# A minibinder on the strands and loops of a DUF1508 protein

The surface this binder covers is a stretch of beta strands edged by loops, where hydrophobic side chains lie among charged and polar ones. It belongs to a DUF1508 domain-containing protein from Betaproteobacteria. Every structure and binding verdict here comes from computation, not experiment.

Target sequence: MSASFQLKKSVDGQFYFSLRAADGLSVLRSETYTTLASARNGIESVRKNAGTESRYAFEKSANGKSYFNLKAANGQIIGSSPLYADPNGAKQAADTVRHHAATAPVHDA

Starting minibinder, 69 residues: SAAAEVARFIDEVARLAGGDRAEIRRILRRASRITGVPVSRYLTMLESPEMIGWLLVRLDLDWKRVARQ

Modelled complex:
Amino acid sequence: MSASFQLKKSVDGQFYFSLRAADGLSVLRSETYTTLASARNGIESVRKNAGTESRYAFEKSANGKSYFNLKAANGQIIGSSPLYADPNGAKQAADTVRHHAATAPVHDA
Amino acid sequence: SAAAEVARFIDEVARLAGGDRAEIRRILRRASRITGVPVSRYLTMLESPEMIGWLLVRLDLDWKRVARQ
Repeated sequence: MSASFQLKKSVDGQFYFSLRAADGLSVLRSETYTTLASARNGIESVRKNAGTESRYAFEKSANGKSYFNLKAANGQIIGSSPLYADPNGAKQAADTVRHHAATAPVHDA
Repeated sequence: SAAAEVARFIDEVARLAGGDRAEIRRILRRASRITGVPVSRYLTMLESPEMIGWLLVRLDLDWKRVARQ
């Protein structure tokens, strides 16, 4: 399978998306949005920013794991990766976003 | 410290993933008191097992936001 955005509705009625890599594992998840339109705009923001290396902030969690945040030009976090055991996992997940987000199709859940 | 507490919360939720949801909910209520985020925001992420990794990231982000203030 190819990389794709998964657009979902949470149990509290809000919307969010994830980017699922070709291996079926998700590498990026958004914040929640109150409307579907806002969530779709969030996907477009990921597509727009994914090619810009300075928009990736690599982090260590309080328990020492690695993740990244993808940011818009204004510094707002558009989405975050899950936790990885080491920085290489986070780097590989960011590479997936960088290379595939612009063209990944959107699947409604 | 708050950092050490959050690290324990992240480790405990990861350990319990796919297991005792009542225990995870108790941990998230404690985390909610530290971060100031309504516990319902964390609980929605438990409804999807694939989201546990991002629940852990959300806990870290929320604690760091509060620690800066």

Each mutant is built from and compared with the baseline, the best design so far. Substitutions are always in the binder.

## The loop edge and central strands

How does p.Ala7Gln/p.Ser40Gly stack up against the baseline on binding?

Prediction: Behind it. In helix 1, Gln7 rests against target Ala62 and Asn63, as alanine does. Position 40 has no lasting target contact either way, and binder Arg58 gains a salt bridge to target Glu31. The contacts don't explain the loss, though glycine may destabilize helix 3.

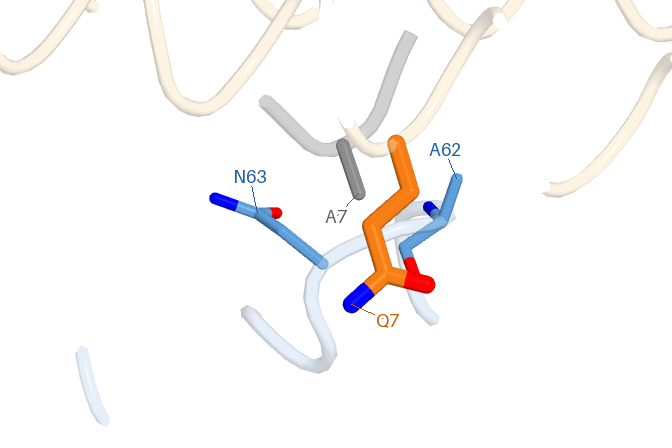
Binder p.Ala7Gln, old side chain gray and new orange, beside target Ala62 and Asn63 in blue. Each close-up shows one of several predicted models, with close polar atoms joined by dashes; the text follows the consensus of the predictions, so the two can differ.

Does p.Gly53Phe/p.Trp54Lys reduce the binder's hold on the target?

Prediction: Yes, greatly. In helix 4, Trp54 lies against target Leu28, Arg29, Ser81 and Pro82, whereas the mutant cannot be placed reliably. Lysine probably replaces that broad aromatic surface poorly, and phenylalanine may not fit where glycine sits.

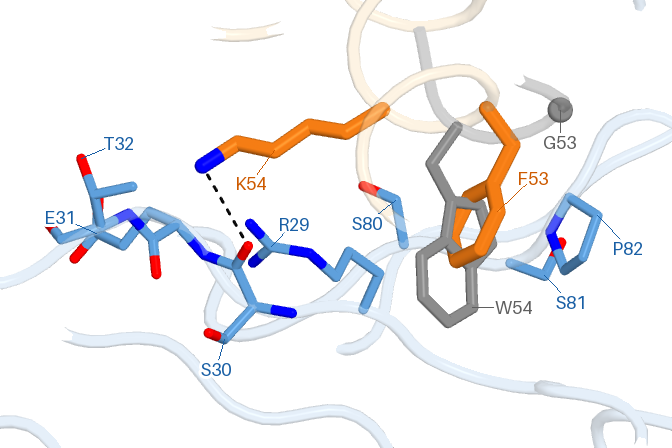
Binder p.Gly53Phe/p.Trp54Lys near target Arg29, Ser81 and Pro82.

What happens to binding with p.Ala7Asn/p.Arg41Ser?

Prediction: It gets much weaker. Binder Ala7 touches target Ala62 and Asn63, while Arg41 in helix 3 only grazes target Gln14 and Thr32. No dependable bound arrangement emerges for the mutant. Both new residues favor helices less, but such modest contacts leave the size of the drop unexplained.

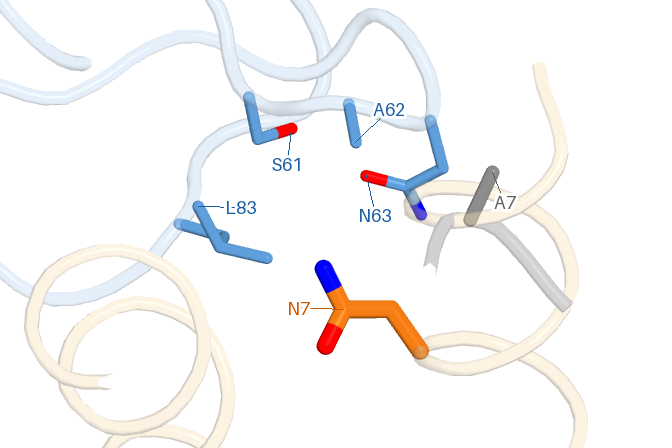
Binder p.Ala7Asn, laid onto the baseline's pose, near target Ala62 and Asn63.

Is p.Ala7Gly/p.Glu47Ile/p.Arg58Lys beneficial, detrimental or neutral?

Prediction: Strongly detrimental. The substitutions remove the methyl group facing target Ala62 and Asn63, replace the glutamate against target Val11, and shorten a side chain that skims target Glu31. The mutant's placement is uncertain, so the cause is hard to assign.

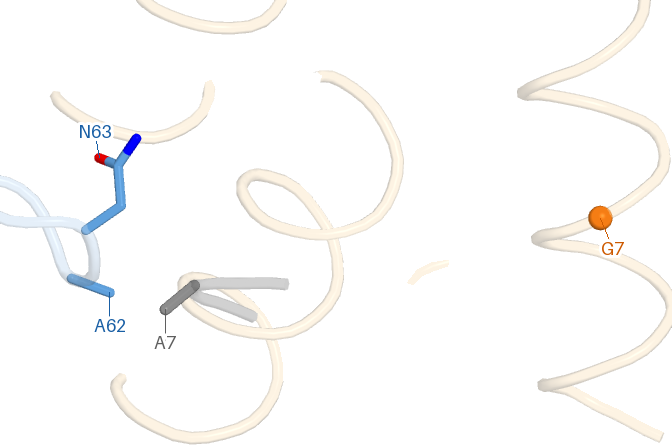
Binder p.Ala7Gly, overlaid on the baseline's pose, beside target Ala62 and Asn63.

Where does p.Glu47Gly/p.Asp60Pro stand relative to the baseline?

Prediction: Far behind. Binder Asp60 sits against target Ser61 and Tyr67, hydrogen bonding to that tyrosine and the Ala62 backbone. Proline cannot supply those bonds and probably distorts helix 4, while Gly47 has no side chain to offer target Val11. No convincing complex results.

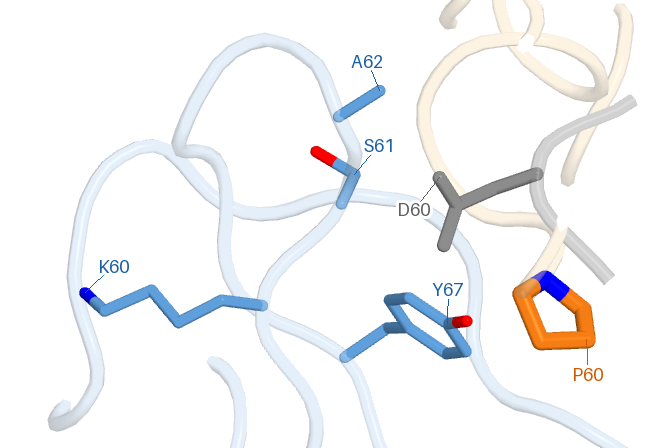
Binder p.Asp60Pro, laid onto the baseline's pose, near target Ser61, Ala62 and Tyr67.

How does p.Val6Met/p.Ala7Asp/p.Asp60Phe compare with the baseline?

Prediction: Far behind it. All three original residues contact target Ala62, and the mutant has no well-defined position on the target. Added bulk and a relocated charge may suit this loop poorly, and phenylalanine cannot reproduce aspartate's hydrogen bonds.

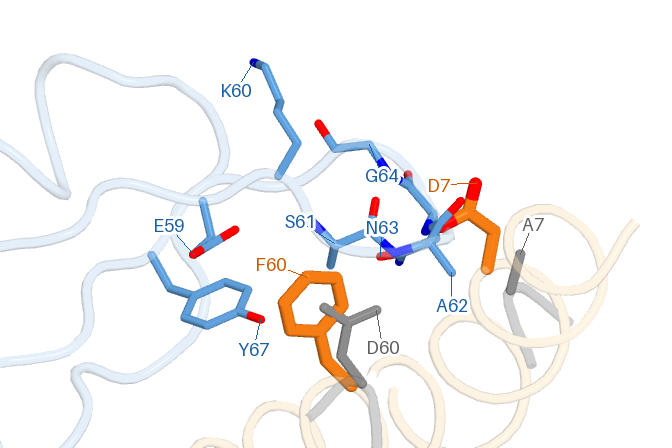
Binder p.Ala7Asp/p.Asp60Phe, overlaid on the baseline's pose, near target Ala62, Asn63 and Tyr67.

## Around target Arg29 and Pro82

Does p.Met51Asp/p.Trp54Phe loosen the binder's hold?

Prediction: No, the hold becomes firmer. Binder Met51 leans on target Tyr16 and Arg29, whereas Asp51 forms a salt bridge with that arginine. Phe54 keeps tryptophan's partners and adds target Ser26 and Val27. Charge pairing and a better-fitting ring may both contribute.

Elsewhere, binder Gly53 gains a backbone hydrogen bond with target Leu83, binder Glu50 a hydrogen bond to target Ser26, and binder Arg41 a salt bridge with target Asp12. This mutant becomes the baseline.

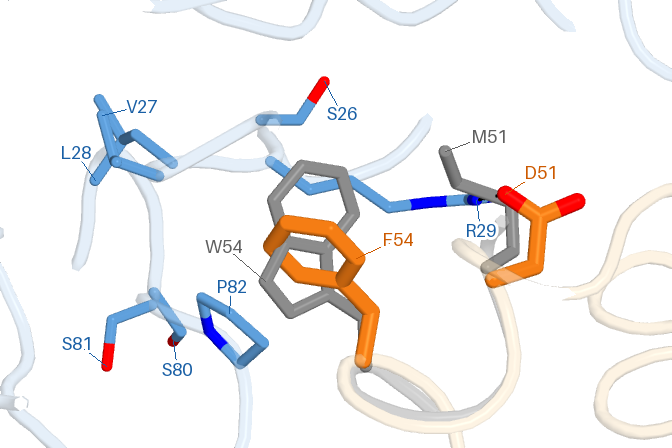
Binder p.Met51Asp/p.Trp54Phe with target Ser26 through Arg29, Ser81 and Pro82.

What happens to binding if we choose p.Ala7Trp/p.Phe54Asp?

Prediction: It weakens sharply. Binder Phe54 covers a patch including target Val27, Leu28 and Pro82, where a small, charged aspartate is probably costly to bury. Tryptophan may also crowd target Ala62 and Asn63, but the mutant gives no reliable structure to check.

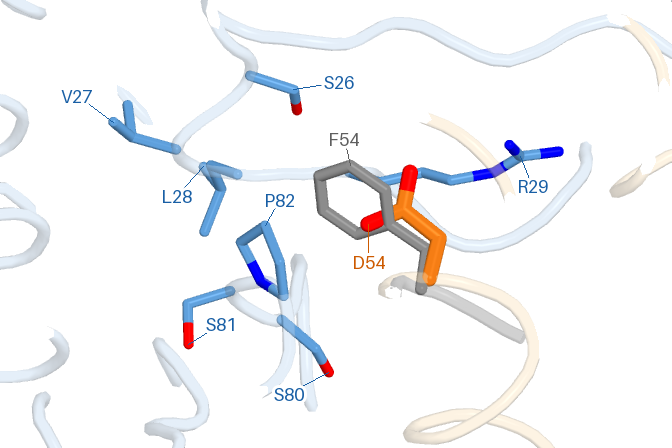
Binder p.Phe54Asp near target Val27, Leu28, Arg29 and Pro82.

Which label fits p.Glu47Leu/p.Gly53Val: beneficial, detrimental or neutral?

Prediction: Detrimental, by a wide margin. In the baseline, Glu47 hydrogen bonds to the backbone of target Val11, and Gly53 pairs backbone to backbone with target Leu83. The mutant's contacts are unresolved. Leucine lacks glutamate's polar tip, and branched valine may obstruct the close approach that glycine allows.

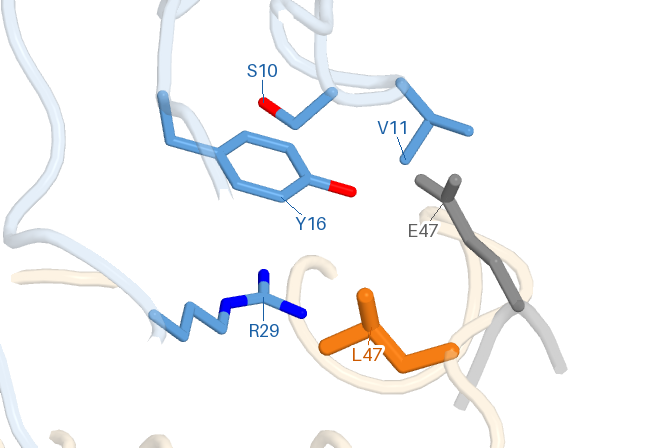
Binder p.Glu47Leu, laid onto the baseline's pose, near target Ser10 and Val11.

## Target Tyr67 and the neighboring surface

Where does p.Val57Gln/p.Asp60Glu/p.Leu61Ala rank against the baseline?

Prediction: Far below it. All three helix 4 positions touch target Tyr67 in the baseline, with Val57 also reaching target Pro82 and Leu83. The mutant finds no clear seat. Making one side chain polar, another longer and the third shorter plausibly spoils the fit around the tyrosine.

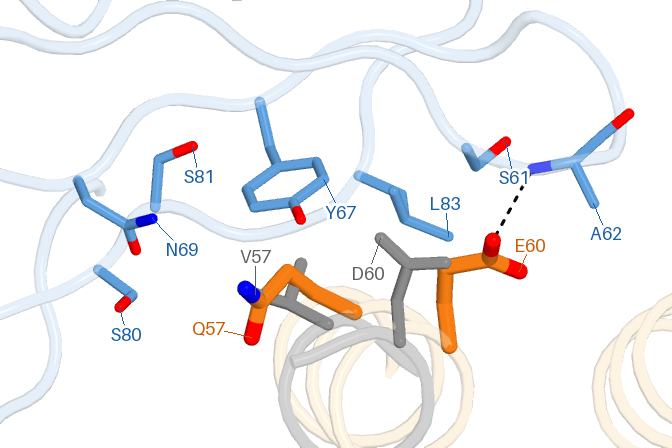
Binder p.Val57Gln/p.Asp60Glu near target Ser61, Tyr67 and Leu83.

How does p.Ile10His/p.Leu61Lys stack up against the baseline?

Prediction: Behind it. His10 keeps isoleucine's contact with target Asn63 and adds a hydrogen bond. Lys61 stays against target Tyr67, adding a salt bridge to Glu31 and a hydrogen bond to Ser80. However, binder Asp11 loses its packing against target Asn63, and binder Glu50 its bond to target Ser26. The new polar contacts may not repay the cost of shedding water.

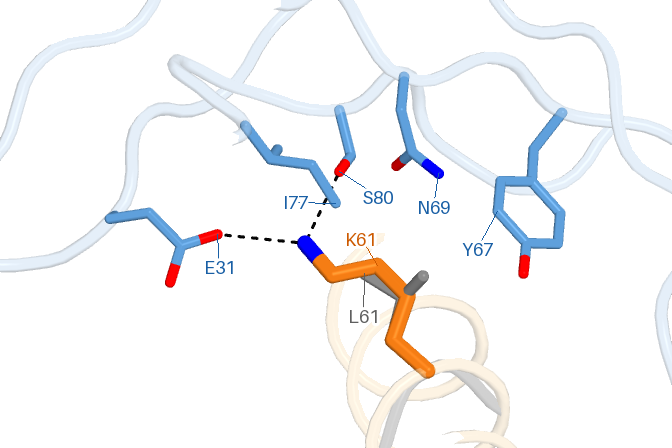
Binder p.Leu61Lys among target Glu31, Tyr67 and Ser80.

Does p.Asp11His/p.Met45Tyr/p.Asp60Ala reduce the hold on the target?

Prediction: No, it tightens. His11 still touches target Asn63, and Ala60 target Ser61 and Tyr67, but both give up the aspartates' hydrogen bonds. Tyr45, like methionine, lies against target Arg29, whose flat charged group can suit an aromatic neighbor.

Binder Thr44 gains contact with target Ser10 and a hydrogen bond to Arg29, and binder Trp63 reaches target Ser61, while binder Val6 and Ala7 lose their loop contacts. The benefit may reflect this overall resettling. All three substitutions carry forward.

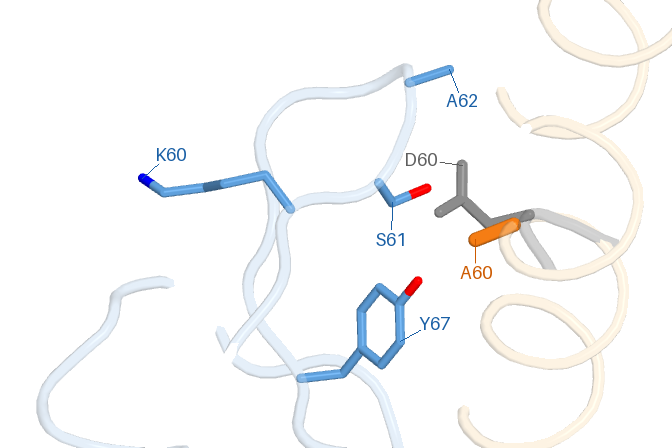
Binder p.Asp60Ala beside target Ser61, Ala62 and Tyr67.

What does p.Arg41Lys/p.Leu61Asp do to binding?

Prediction: It is roughly unchanged. Where Arg41 merely brushes target Asp12 and Thr32, Lys41 forms a salt bridge with target Glu31 and hydrogen bonds to Thr32. Asp61 retains leucine's contact with target Tyr67 and hydrogen bonds to it and Asn69. These gains may only offset the cost of partly burying charges. The baseline stays.

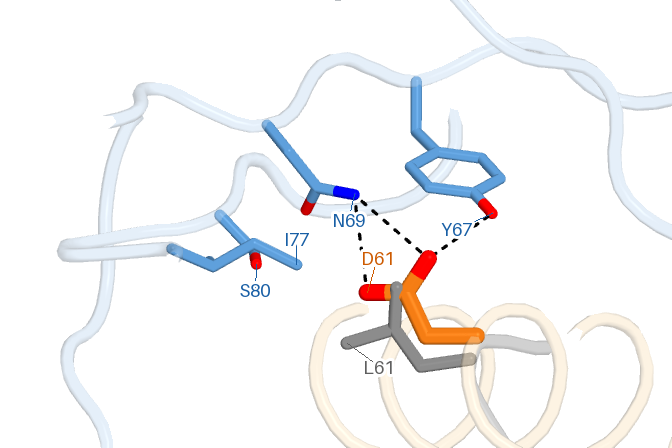
Binder p.Leu61Asp near target Tyr67, Asn69 and Ile77.

Is p.Gly53Tyr/p.Phe54Ile beneficial, detrimental or neutral?

Prediction: Severely detrimental. Tyrosine adds bulk where the binder backbone meets target Leu83, and isoleucine removes the flat ring lying against target Leu28, Arg29 and Pro82. Either could upset the fit, and no trustworthy binding geometry appears.

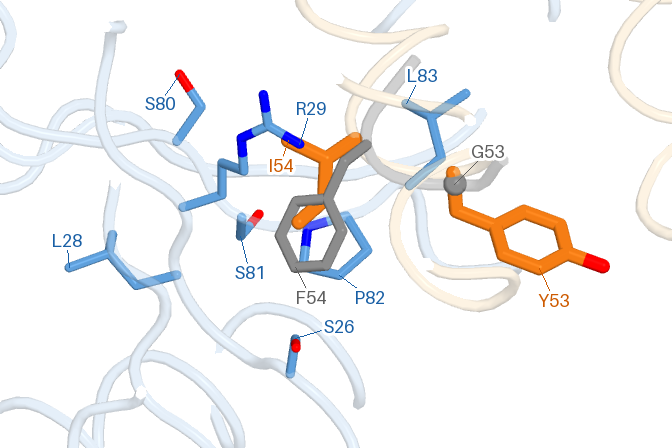
Binder p.Gly53Tyr/p.Phe54Ile near target Leu28, Arg29, Pro82 and Leu83.

## The loops at target Ala62 and Asp12

Where does p.Ala60Leu/p.Trp63Ile stand against the baseline?

Prediction: Far behind. Leu60 touches target Ser61 and Tyr67 as alanine does, but Ile63 loses tryptophan's contacts with target Ser61 and Ala62. Binder Ile10 and His11 also part from target Asn63, and Gly53 loses its bond to target Leu83. Leucine may wedge the surfaces apart, or isoleucine may lack the necessary reach.

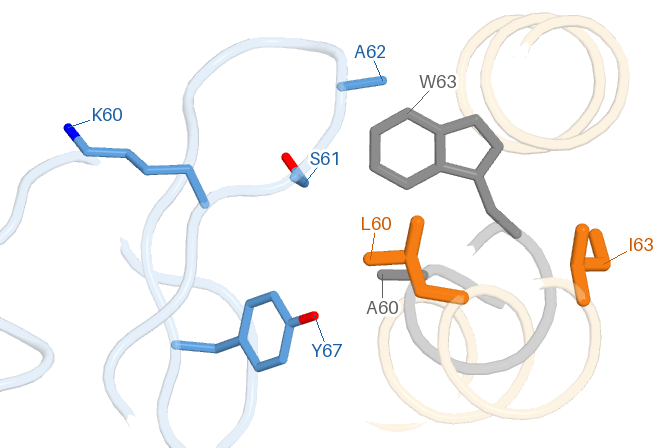
Binder p.Ala60Leu/p.Trp63Ile near target Ser61, Ala62 and Tyr67.

How does p.Ala60Asp/p.Trp63Arg measure up to the baseline?

Prediction: Ahead of it. Asp60 restores hydrogen bonds to target Tyr67 and the Ala62 backbone, while Arg63 keeps tryptophan's contact with target Ala62, though not Ser61. Binder Leu61 now reaches target Ile77 and binder Lys64 hydrogen bonds to target Tyr67, although Gly53 loses its bond to target Leu83. The richer network around the tyrosine may explain the gain. Both substitutions are kept.

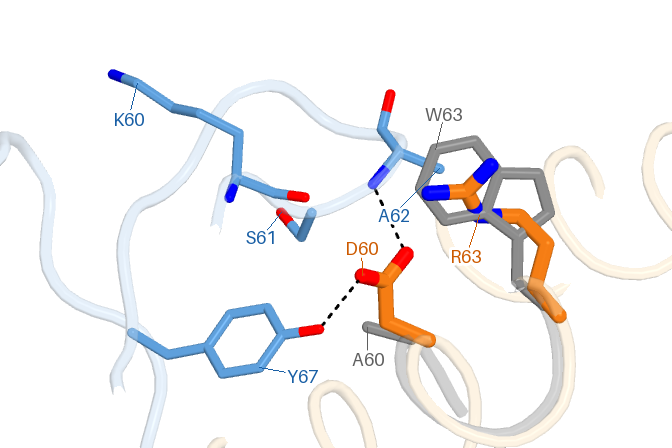
Binder p.Ala60Asp/p.Trp63Arg beside target Ser61, Ala62 and Tyr67.

Does p.Ser40Thr/p.Arg41Met/p.Arg63Pro reduce the binder's hold?

Prediction: Yes, drastically. Binder Ser40 and Arg41 make only glancing contact near target Asp12, whereas Arg63 rests on target Ala62. How the mutant would sit is unclear. Proline disrupting helix 4 is a plausible cause, though it is not tested alone.

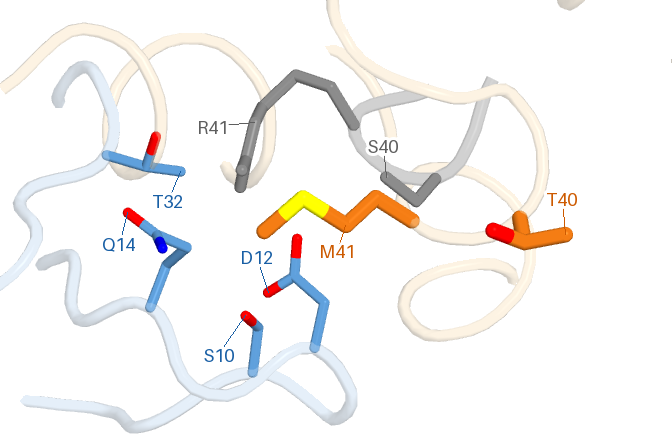
Binder p.Ser40Thr/p.Arg41Met, overlaid on the baseline's pose, near target Asp12, Gln14 and Thr32.

## The whole interface

The best design differs from the start by p.Asp11His/p.Met45Tyr/p.Met51Asp/p.Trp54Phe/p.Trp63Arg. It is predicted to bind far better, and its interface is modelled with confidence.

Final sequence: SAAAEVARFIHEVARLAGGDRAEIRRILRRASRITGVPVSRYLTYLESPEDIGFLLVRLDLDRKRVARQ

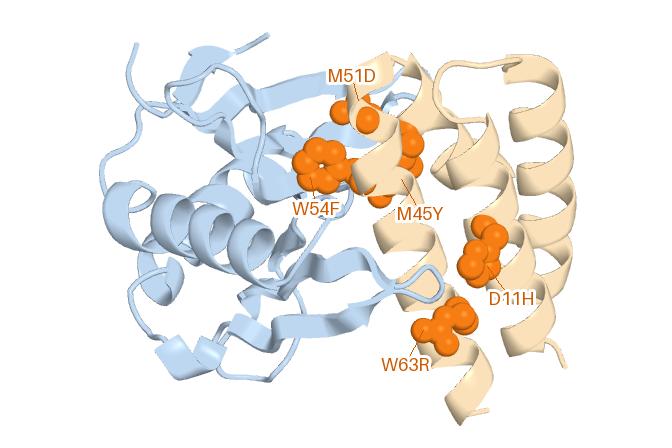
The final complex, target pale blue and binder pale orange, with side chains that differ from the start as orange spheres.

What does this target want from a binder? The predictions favor an interface carried by helix 4. That means an acidic residue at 51 facing target Arg29, an aromatic ring at 54 over target Leu28 and Pro82, and hydrophobic residues at 56 and 57 against target Leu83. Around target Tyr67, they favor a compact aspartate or alanine at binder position 60 and leucine at 61, although aspartate at 61 appears in a neutral mutant. A long side chain at 63 reaches target Ala62, and binder Lys64 pairs with target Glu59.

In support, binder Ile10 and His11 cover target Asn63, binder Thr44 and Tyr45 meet target Arg29, and binder Glu47 bonds to the backbone of target Val11.

The predictions argue against bulk at binder positions 53 and 60, a nonaromatic residue at 54, proline within helix 4, and assuming that extra polar contacts must help. Every mutant combines substitutions, so these preferences for individual positions remain inferences.